A tryptophan in a loop is the landmark of this site. On one side of it runs a strand with a glutamate, an arginine and a valine in a row; on the other lies a helix offering a greasy patch flanked by polar and charged side chains. The target is annotated as the transcription-repair coupling factor from Spirosoma, though the sequence may be only one domain of it. The binder is a nanobody, numbered sequentially along the chain. Everything here, structures and outcomes alike, is computed by a model, not measured at the bench.

Target sequence: MFVHTVFFWLRHPESQDDHQALRAGLEGLKSITDITTAYVGTPAETRRPVIDHSYDFALTLVFADKAAHDAYQVHPGHLAFVDKCSHLWERVQIYDAVS

Starting nanobody: QVQLQESGGGLVQAGGSLRLSCAASERSISDFNMGWFRQGPGKEREFAAAITRIVDKAYYADSVKGRFTISRDNDKNTVYLQMNSLKPDDTAVYYCAANESDDPIVIFGRENIDYWGQGTQVTVSS

Structure prediction before any mutation:
């Protein structure tokens, strides 16, 4: 399995419209057939010093292997997401893991 | 480490055109996602255009789409921004930007940029 996790920090975290736009874009990614499992989330209500809850959205995508992940990265649906939504974030953080 | 140097800025009348250049040294631009950010008076530095490493695809902010074209020349190790139909609102310092990621989403985040140029001023007058 290849697990691709992305955390997004909105440029305007106070904007409800921007939250809704990014959520819609992220939910739209779930239709891409190269993805085995997908989750879109916001920070949980957990508070310990080791927990980073400063992000606005978390995206977790599970792929069968690296080849499926690489196909996702160039998939028309992903390119459309980037085109439509990339103006919304100030920062991203990516963690890629294998099992 | 890559070093980035912009050129081609200046004063231009509204409706005019300019071409910005970003010459890279010490490393090949083929190793990076490349982009242009701009900072207008009293504004934050904001994304304008990018060309991604993996698929060599260009992306544009809505405010410049259809008027600006980003391109790269690997032989000259240079990225260009062709700016047409310039408006007073395009007045800004333009910064070349680079990051070394396989994921194209990183070039759009201002906080994710690994390398910046010094900036070049573009002033659009009526």
């Amino acid at each position: 399995m290849f697990v691709h996790t992305v955390f997004f920090w909105l440029r305007h975290p106070e904007s409800q419209d921007d939250h809704q736009a990014l959520r819609a874009g992220l939910e739209g990614l779930k239709s891409i057939t190269d993805i085995t499992t997908a989750y879109v989330g916001t920070p949980a209500e957990t508070r310990r010093p080791v927990i980073d809850h400063s992000y606005d959205f978390a995206l977790t995508l599970v792929f069968a292997d690296k080849a499926a992940h690489d196909a996702y990265q160039v998939h028309p649906g992903h390119l459309a997401f980037v085109d439509k939504c990339s103006h919304l974030w100030e920062r991203v953080q990516i963690y890629d893991a294998v099992s | 480490q890559v070093q980035l140097q912009e050129s081609g800025g200046g004063l231009v009348q509204a409706g005019g055109s300019l071409r910005l250049s970003c010459a890279a040294s010490e490393r090949s631009i083929s190793d990076f996602n490349m982009g242009w950010f701009r900072q207008g008076p009293g504004k934050e530095r904001e994304f304008a255009a990018a060309i991604t490493r993996i698929v060599d695809k260009a992306y544009y902010a809505d405010s410049v789409k259809g008027r600006f074209t980003i391109s790269r020349d690997n032989d000259k190790n240079t990225v260009y921004l062709q700016m047409n139909s310039l408006k007073p609102d395009d007045t800004a310092v333009y910064y070349c930007a680079a990051n070394e990621s396989d994921d194209p989403i990183v070039i759009f985040g201002r906080e994710n940029i690994d390398y910046w140029g010094q900036g070049t001023q573009v002033t659009v007058s009526s």

The landmark is the target's Trp89, followed by Glu90, Arg91 and Val92. In the starting model, the binder's third loop (CDR3) does most of the work: its Ile105 sits among the target's Val6, Phe8, Trp89, Val92 and Ile94, while residues from its second loop (CDR2) lean on the helix. Each mutant below is compared with the incumbent, the best design so far.

Problem: Phe108 and Asn112 both sit in CDR3. Tell me whether the F108Y plus N112D mutant is predicted to gain or lose affinity for the target.

Solution: It loses affinity, and the predicted drop is large. In the incumbent, Phe108 rests against the target's Val82 and Ser86, while Asn112 touches Arg91 and Val92 and hydrogen-bonds to the backbone of Val92. The model finds no reliable placement for the mutant, so its new contacts can't be read. Perhaps the added hydroxyl and the added charge suit these spots poorly, but the pair can't be separated. The incumbent stays.

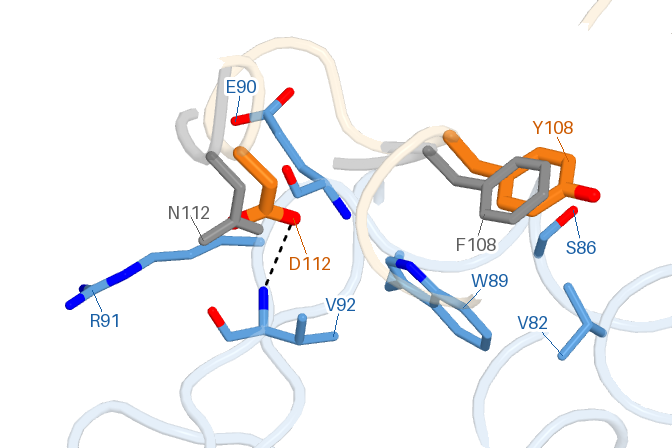
F108Y and N112D beside the target's Val82, Ser86, Glu90 and Val92, with the old side chains in gray, the new ones in orange and the target's residues in blue. Here and below, any dashes link polar atoms that lie close in one sampled model; only those that persist from model to model count as bonds in the text.

Problem: Asp103 is near the start of the CDR3 contact region. Quick sanity check on D103N: predicted gain, loss, or wash?

Solution: A wash, as far as the model can tell. Asp103 hydrogen-bonds to the target's His4 and Gln73 and touches Ile94. Asn103 keeps the His4 bond and the Ile94 contact but gives up Gln73. Asparagine is about the same size and still polar, which probably explains how little changes. The incumbent stays.

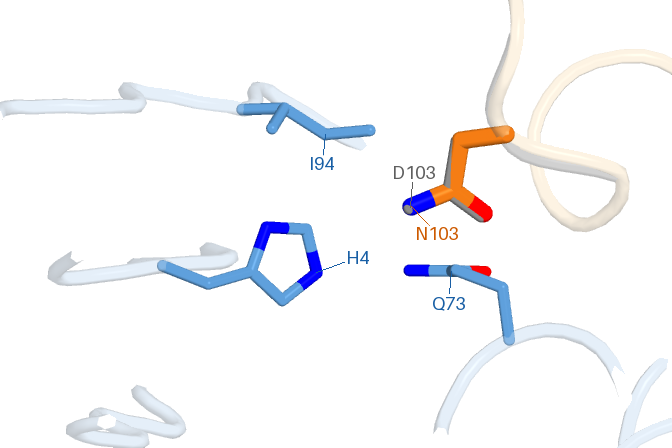
D103N beside the target's His4, Gln73 and Ile94.

Problem: Glu111 lies in the part of CDR3 that runs along the target's strand. Is the E111R mutant predicted to bind the target worse?

Solution: No, better, according to the prediction. Glu111 pairs backbone to backbone with the target's Glu90, yet its side chain sets one negative charge near another. Arg111 keeps the backbone pairing and turns that clash into a salt bridge with Glu90. It now has a like charge nearby in Arg91, but the trade seems favorable, most likely because opposite charges attract. Arg111 is carried forward into the new incumbent.

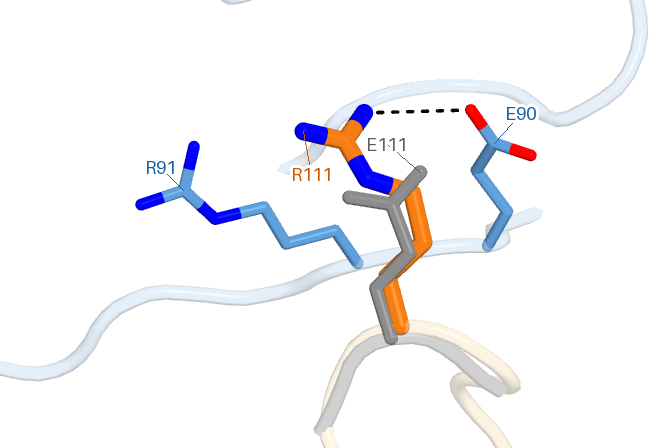
E111R beside the target's Glu90 and Arg91.

Problem: Pro104 sits in CDR3, facing the helix. Is predicted binding better or worse after P104I?

Solution: Better, the model predicts. Pro104 makes only a faint contact with the target's Gln73. Ile104 reaches His78 and Val82, and the binder's Val55, over in CDR2, picks up a contact with Leu79. The likely reason is simple: a larger greasy side chain covers more of a greasy patch. Ile104 joins Arg111 in the incumbent.

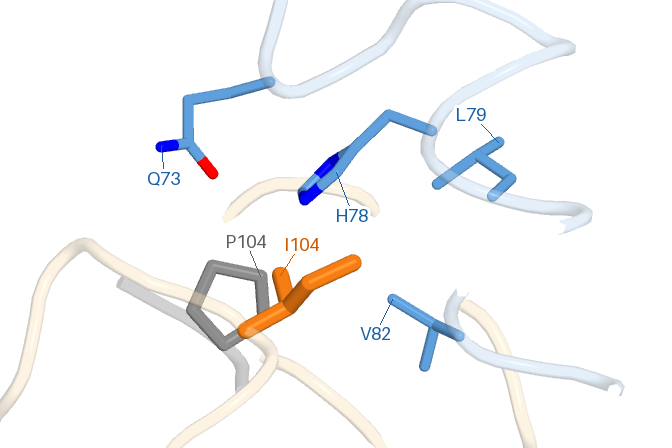
P104I beside the target's Gln73, His78, Leu79 and Val82.

Problem: Asp102 is a CDR3 residue at the rim of the site. Tell me whether the D102E mutant is predicted to gain or lose affinity for the target.

Solution: Neither; predicted affinity is about unchanged. Asp102 only grazes the target's Gln73, and Glu102 settles into no steady contact at all. The charge is the same and there was little contact to lose, which fits the flat result. The incumbent stays.

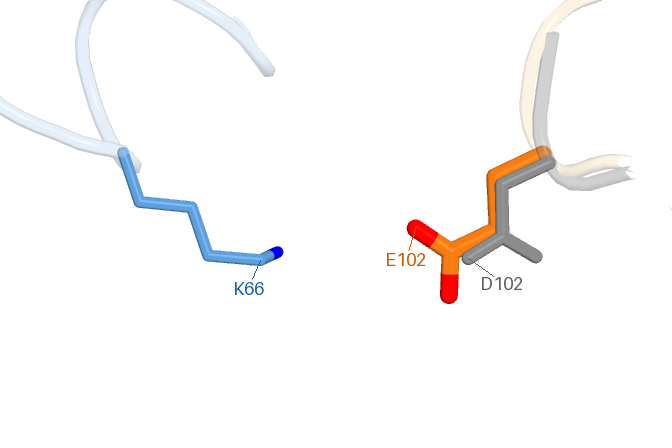
D102E beside the target's Lys66.

Problem: Phe32 is in the first loop, CDR1, and Gly109 is in CDR3. Quick sanity check on F32Y with G109A: predicted gain, loss, or wash?

Solution: An expected wash. Neither Phe32 nor Tyr32 has a steady contact with the target. Gly109 skims Trp89, Glu90 and Arg91; Ala109 makes a firmer contact with Arg91, while the binder's Val106 loses its contact with Val92. One small contact gained against one lost may be why the result is level. Neither replacement is kept.

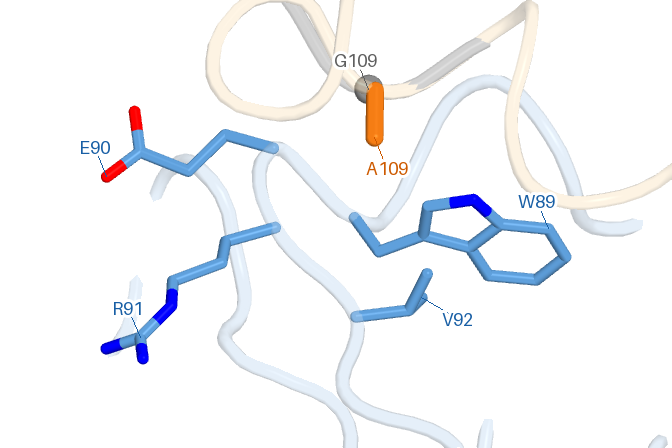
G109A beside the target's Trp89, Glu90, Arg91 and Val92.

Problem: Phe108 comes up again, this time alone. Is the F108N mutant predicted to bind the target worse?

Solution: Yes, and by a wide margin in the prediction. Phe108 now touches the target's Val82, Ser86 and Trp89. Asn108 gains a hydrogen bond to Ser86 but keeps no contact with Val82 or Trp89. With a single replacement, the blame is clear: one polar bond apparently doesn't make up for a lost aromatic surface. The incumbent stays.

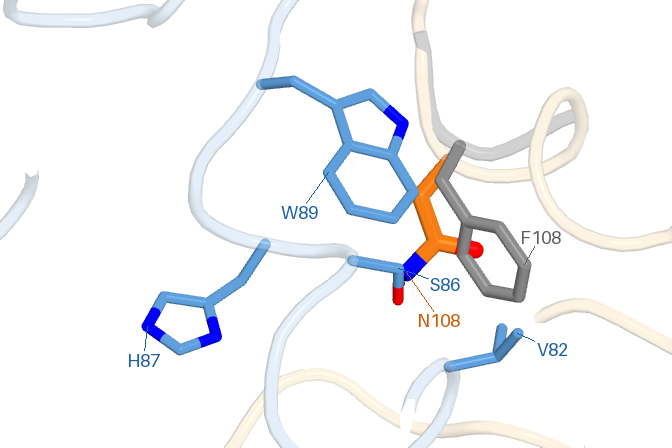
F108N beside the target's Val82, Ser86, His87 and Trp89.

Problem: Four replacements arrive together: Y59Q in CDR2, and D103E, I105V and V106P in CDR3. Is predicted binding better or worse after them?

Solution: Much worse, by the model's reckoning. In the incumbent, Tyr59 contacts the target's Val82 and Asp83, Asp103 holds His4 and Gln73, Ile105 sits against Trp89 and its greasy neighbors, and Val106 touches Val92. The model can't place the mutant with any confidence, so nothing shows which replacement does the harm. The incumbent stays.

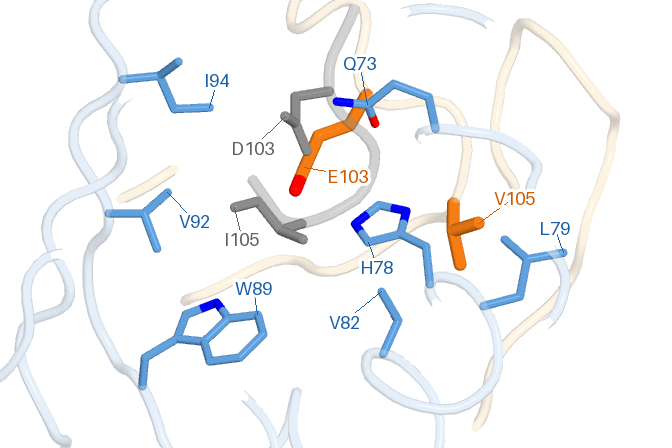
I105V and D103E, laid onto the earlier design's pose, beside the target's Gln73, Trp89, Val92 and Ile94.

Problem: Phe108 and Arg110 are close neighbors in CDR3. Tell me whether the F108D plus R110G mutant is predicted to gain or lose affinity for the target.

Solution: It loses affinity, with a large predicted drop. Phe108 supplies the greasy contact with Val82 and Trp89; Arg110 pairs with Glu90 through its backbone and forms a salt bridge to it. Asp108 is charged where the old residue was greasy, and Gly110 has no side chain to answer Glu90. Either could hurt, but the mutant has no dependable pose and the two come as a pair. The incumbent stays.

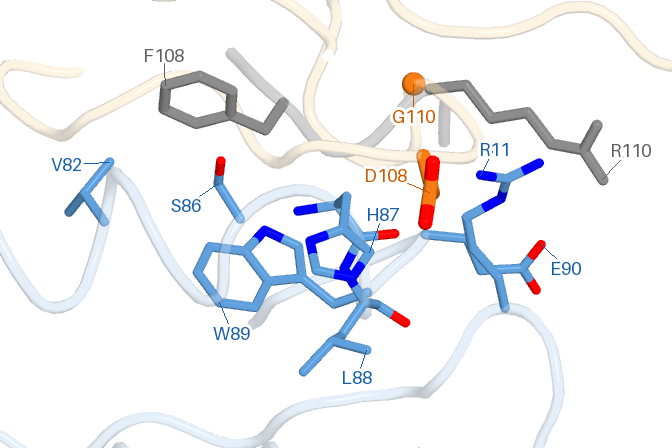
F108D and R110G, laid onto the earlier design's pose, beside the target's Val82, Ser86, Trp89 and Glu90.

Problem: Another set of four: S30E in CDR1, with D102E, G109A and D114E in CDR3. Quick sanity check: predicted gain, loss, or wash?

Solution: A predicted gain. Glu102 now brushes the target's Lys66 as well as Gln73, and Ala109 contacts Arg91, though Val106 again loses Val92. Residues 30 and 114 have no steady contact before or after. D102E alone was neutral, and so was G109A beside F32Y, so the contacts don't say where the gain comes from. All four replacements go into the new incumbent.

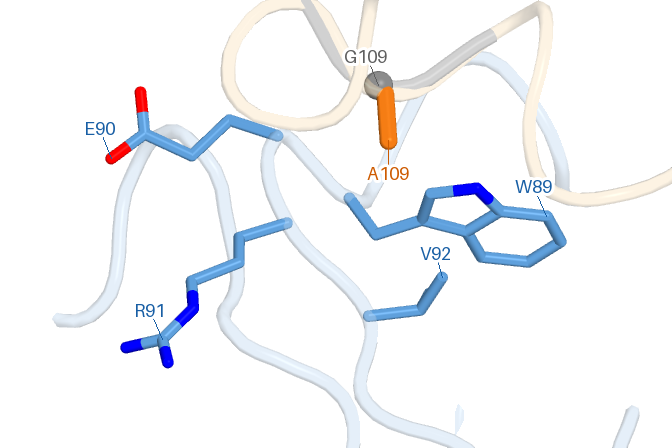
G109A beside the target's Trp89, Glu90, Arg91 and Val92.

Problem: Y59R in CDR2 is paired with D103Y in CDR3. Is this mutant predicted to bind the target worse?

Solution: No, about equally, by prediction. Arg59 swaps the contacts of Tyr59 with Val82 and Asp83 for a salt bridge to Asp83. Tyr103 touches His4, His69, Gln73 and Ile94 and hydrogen-bonds to Asp96, where Asp103 had a like charge nearby. Against that, Val55 loses Val74 and Ile105 loses Phe8. Those losses may cancel the new contacts. The incumbent stays.

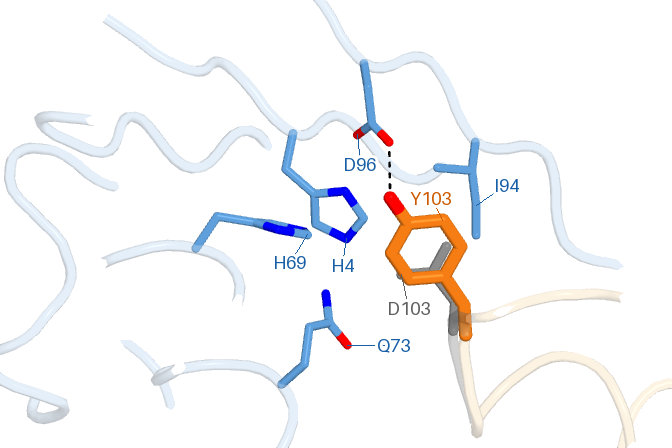
D103Y beside the target's His4, His69, Gln73, Ile94 and Asp96.

Problem: Ala109 and Arg110 are adjacent in CDR3. Is predicted binding better or worse after A109T and R110H?

Solution: Worse, the model expects. Thr109 hydrogen-bonds to the backbone of Glu90, but His110 holds nothing steadily, so both the backbone pairing and the salt bridge of Arg110 are gone. The neighbors suffer too: Arg111 loses its own backbone pairing with Glu90, and Arg111 and Asn112 both let go of Arg91. Losing the salt bridge is a plausible cause, though the pair isn't split. The incumbent stays.

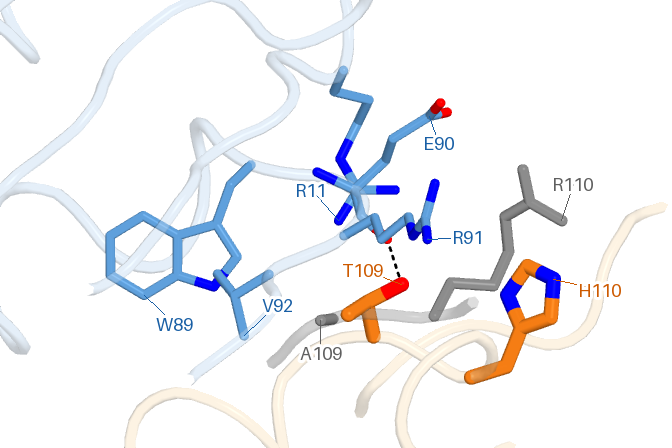
A109T and R110H beside the target's Trp89, Glu90, Arg91 and Val92.

Problem: Positions 59 and 103 return with smaller side chains. Tell me whether the Y59S plus D103G mutant is predicted to gain or lose affinity for the target.

Solution: It loses affinity, heavily, in the prediction. Tyr59 had covered Val82 and Asp83, and Asp103 had bonded to Gln73 and touched Ile94. Ser59 and Gly103 are both much smaller and probably leave those areas uncovered, but the model offers no trustworthy pose to confirm it, or to split the pair. The incumbent stays.

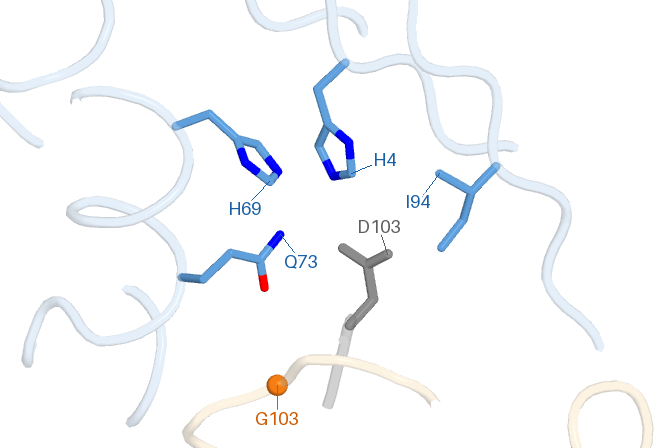
D103G, laid onto the earlier design's pose, beside the target's His4, His69, Gln73 and Ile94.

Problem: I54L in CDR2 joins I104D, I105V and F108S in CDR3. Quick sanity check: predicted gain, loss, or wash?

Solution: A loss, as modelled. Asp104 drops His78, Val105 drops Phe8, and Ser108 drops Val82 while bonding to the backbone of Ser86. Leu54 loses a faint touch on Val74. The common thread is less greasy contact, a likely reason, though no one replacement can be singled out. The incumbent stays.

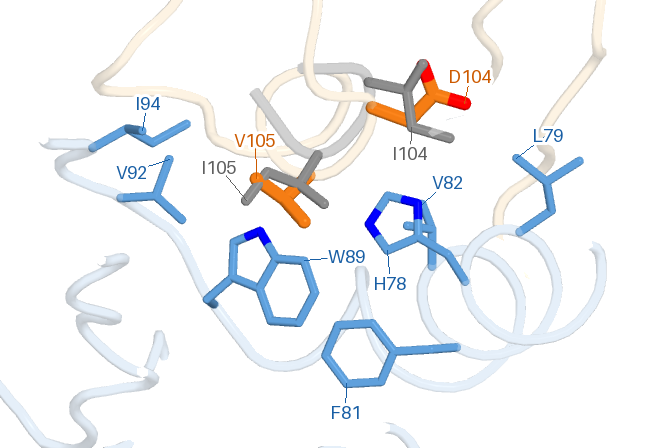
I105V and I104D beside the target's His78, Val82, Trp89 and Val92.

Problem: Thr52 is in CDR2 and Asn99 is at the start of CDR3. Is the T52L plus N99D mutant predicted to bind the target worse?

Solution: No, better, the model predicts. Leu52 just reaches the target's Leu79, where Thr52 had no steady contact; residue 99 has none either way. The changes show up elsewhere: Tyr59 hydrogen-bonds to the backbone of Leu79, and the backbone of Ile104 bonds to Gln73. Those bonds may account for the gain, but which replacement brings them is unclear. Both are carried forward.

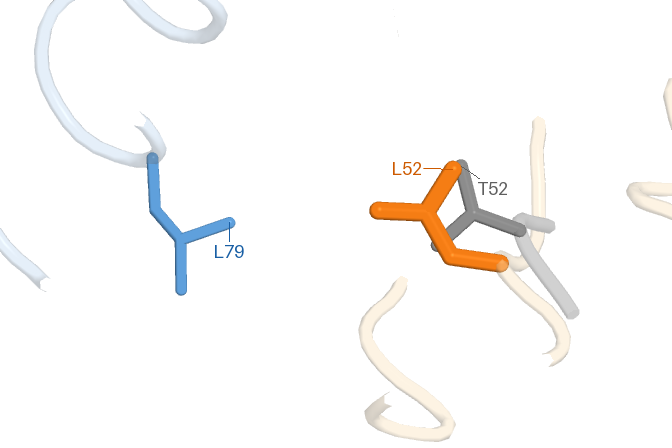
T52L beside the target's Leu79.

Problem: Position 52 again, now with a branched side chain. Is predicted binding better or worse after L52I?

Solution: Neither; it should be similar. Ile52 loses the slight touch on Leu79, and the prediction barely moves. The two side chains are similarly greasy and the contact was faint, which probably explains it. The incumbent stays.

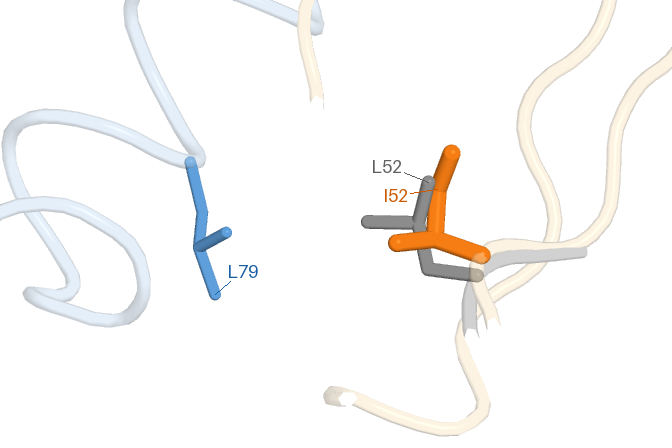
L52I beside the target's Leu79.

That leaves the T52L plus N99D mutant as the overall best, also carrying E111R, P104I, S30E, D102E, G109A and D114E. It is predicted to bind far better than the starting nanobody, with a confidently modelled interface.

Final nanobody: QVQLQESGGGLVQAGGSLRLSCAASERSIEDFNMGWFRQGPGKEREFAAAILRIVDKAYYADSVKGRFTISRDNDKNTVYLQMNSLKPDDTAVYYCAADESEDIIVIFARRNIEYWGQGTQVTVSS

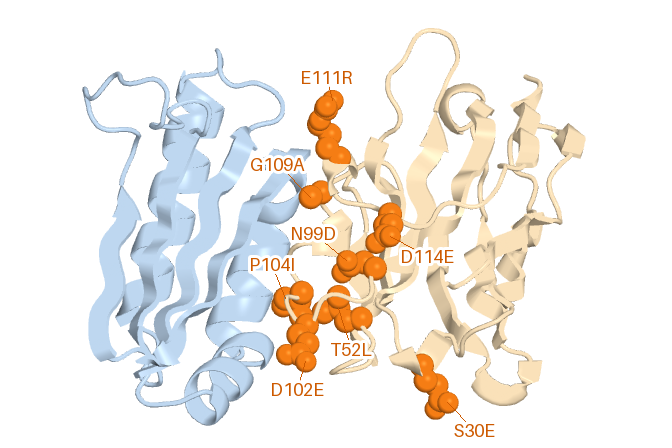
The whole final complex, with the target in pale blue, the binder in pale orange and the side chains that differ from the start as orange spheres.

So what does this target want from a binder? Above all, the predictions favor a phenylalanine at 108, against Val82 and Ser86. Asparagine alone is costly there, and tyrosine, aspartate and serine all appear in losing combinations. Near Glu90, they favor positive charge: arginine at 111 beats glutamate, and arginine at 110 looks worth keeping, since both mutants that remove it do worse, each with a second change.

Facing the helix, position 104 favors a greasy side chain such as isoleucine over proline; aspartate appears there only in a losing set. Isoleucine at 105 sits well beside Trp89, and valine turns up only in losing groups. Position 59 seems to need reach: tyrosine serves well, and arginine holds even in its one pairing, while glutamine and serine come with large losses. Position 103 is more forgiving, accepting asparagine and, alongside Y59R, tyrosine; glycine and glutamate fare badly, but only in company.

At the edges, position 52 takes leucine or isoleucine equally well. Glutamate at 102 forms a salt bridge with Lys66 in the final model, though on its own it was neutral. What to avoid, then, is polar or shrunken side chains on the greasy patch, and negative charge facing Glu90.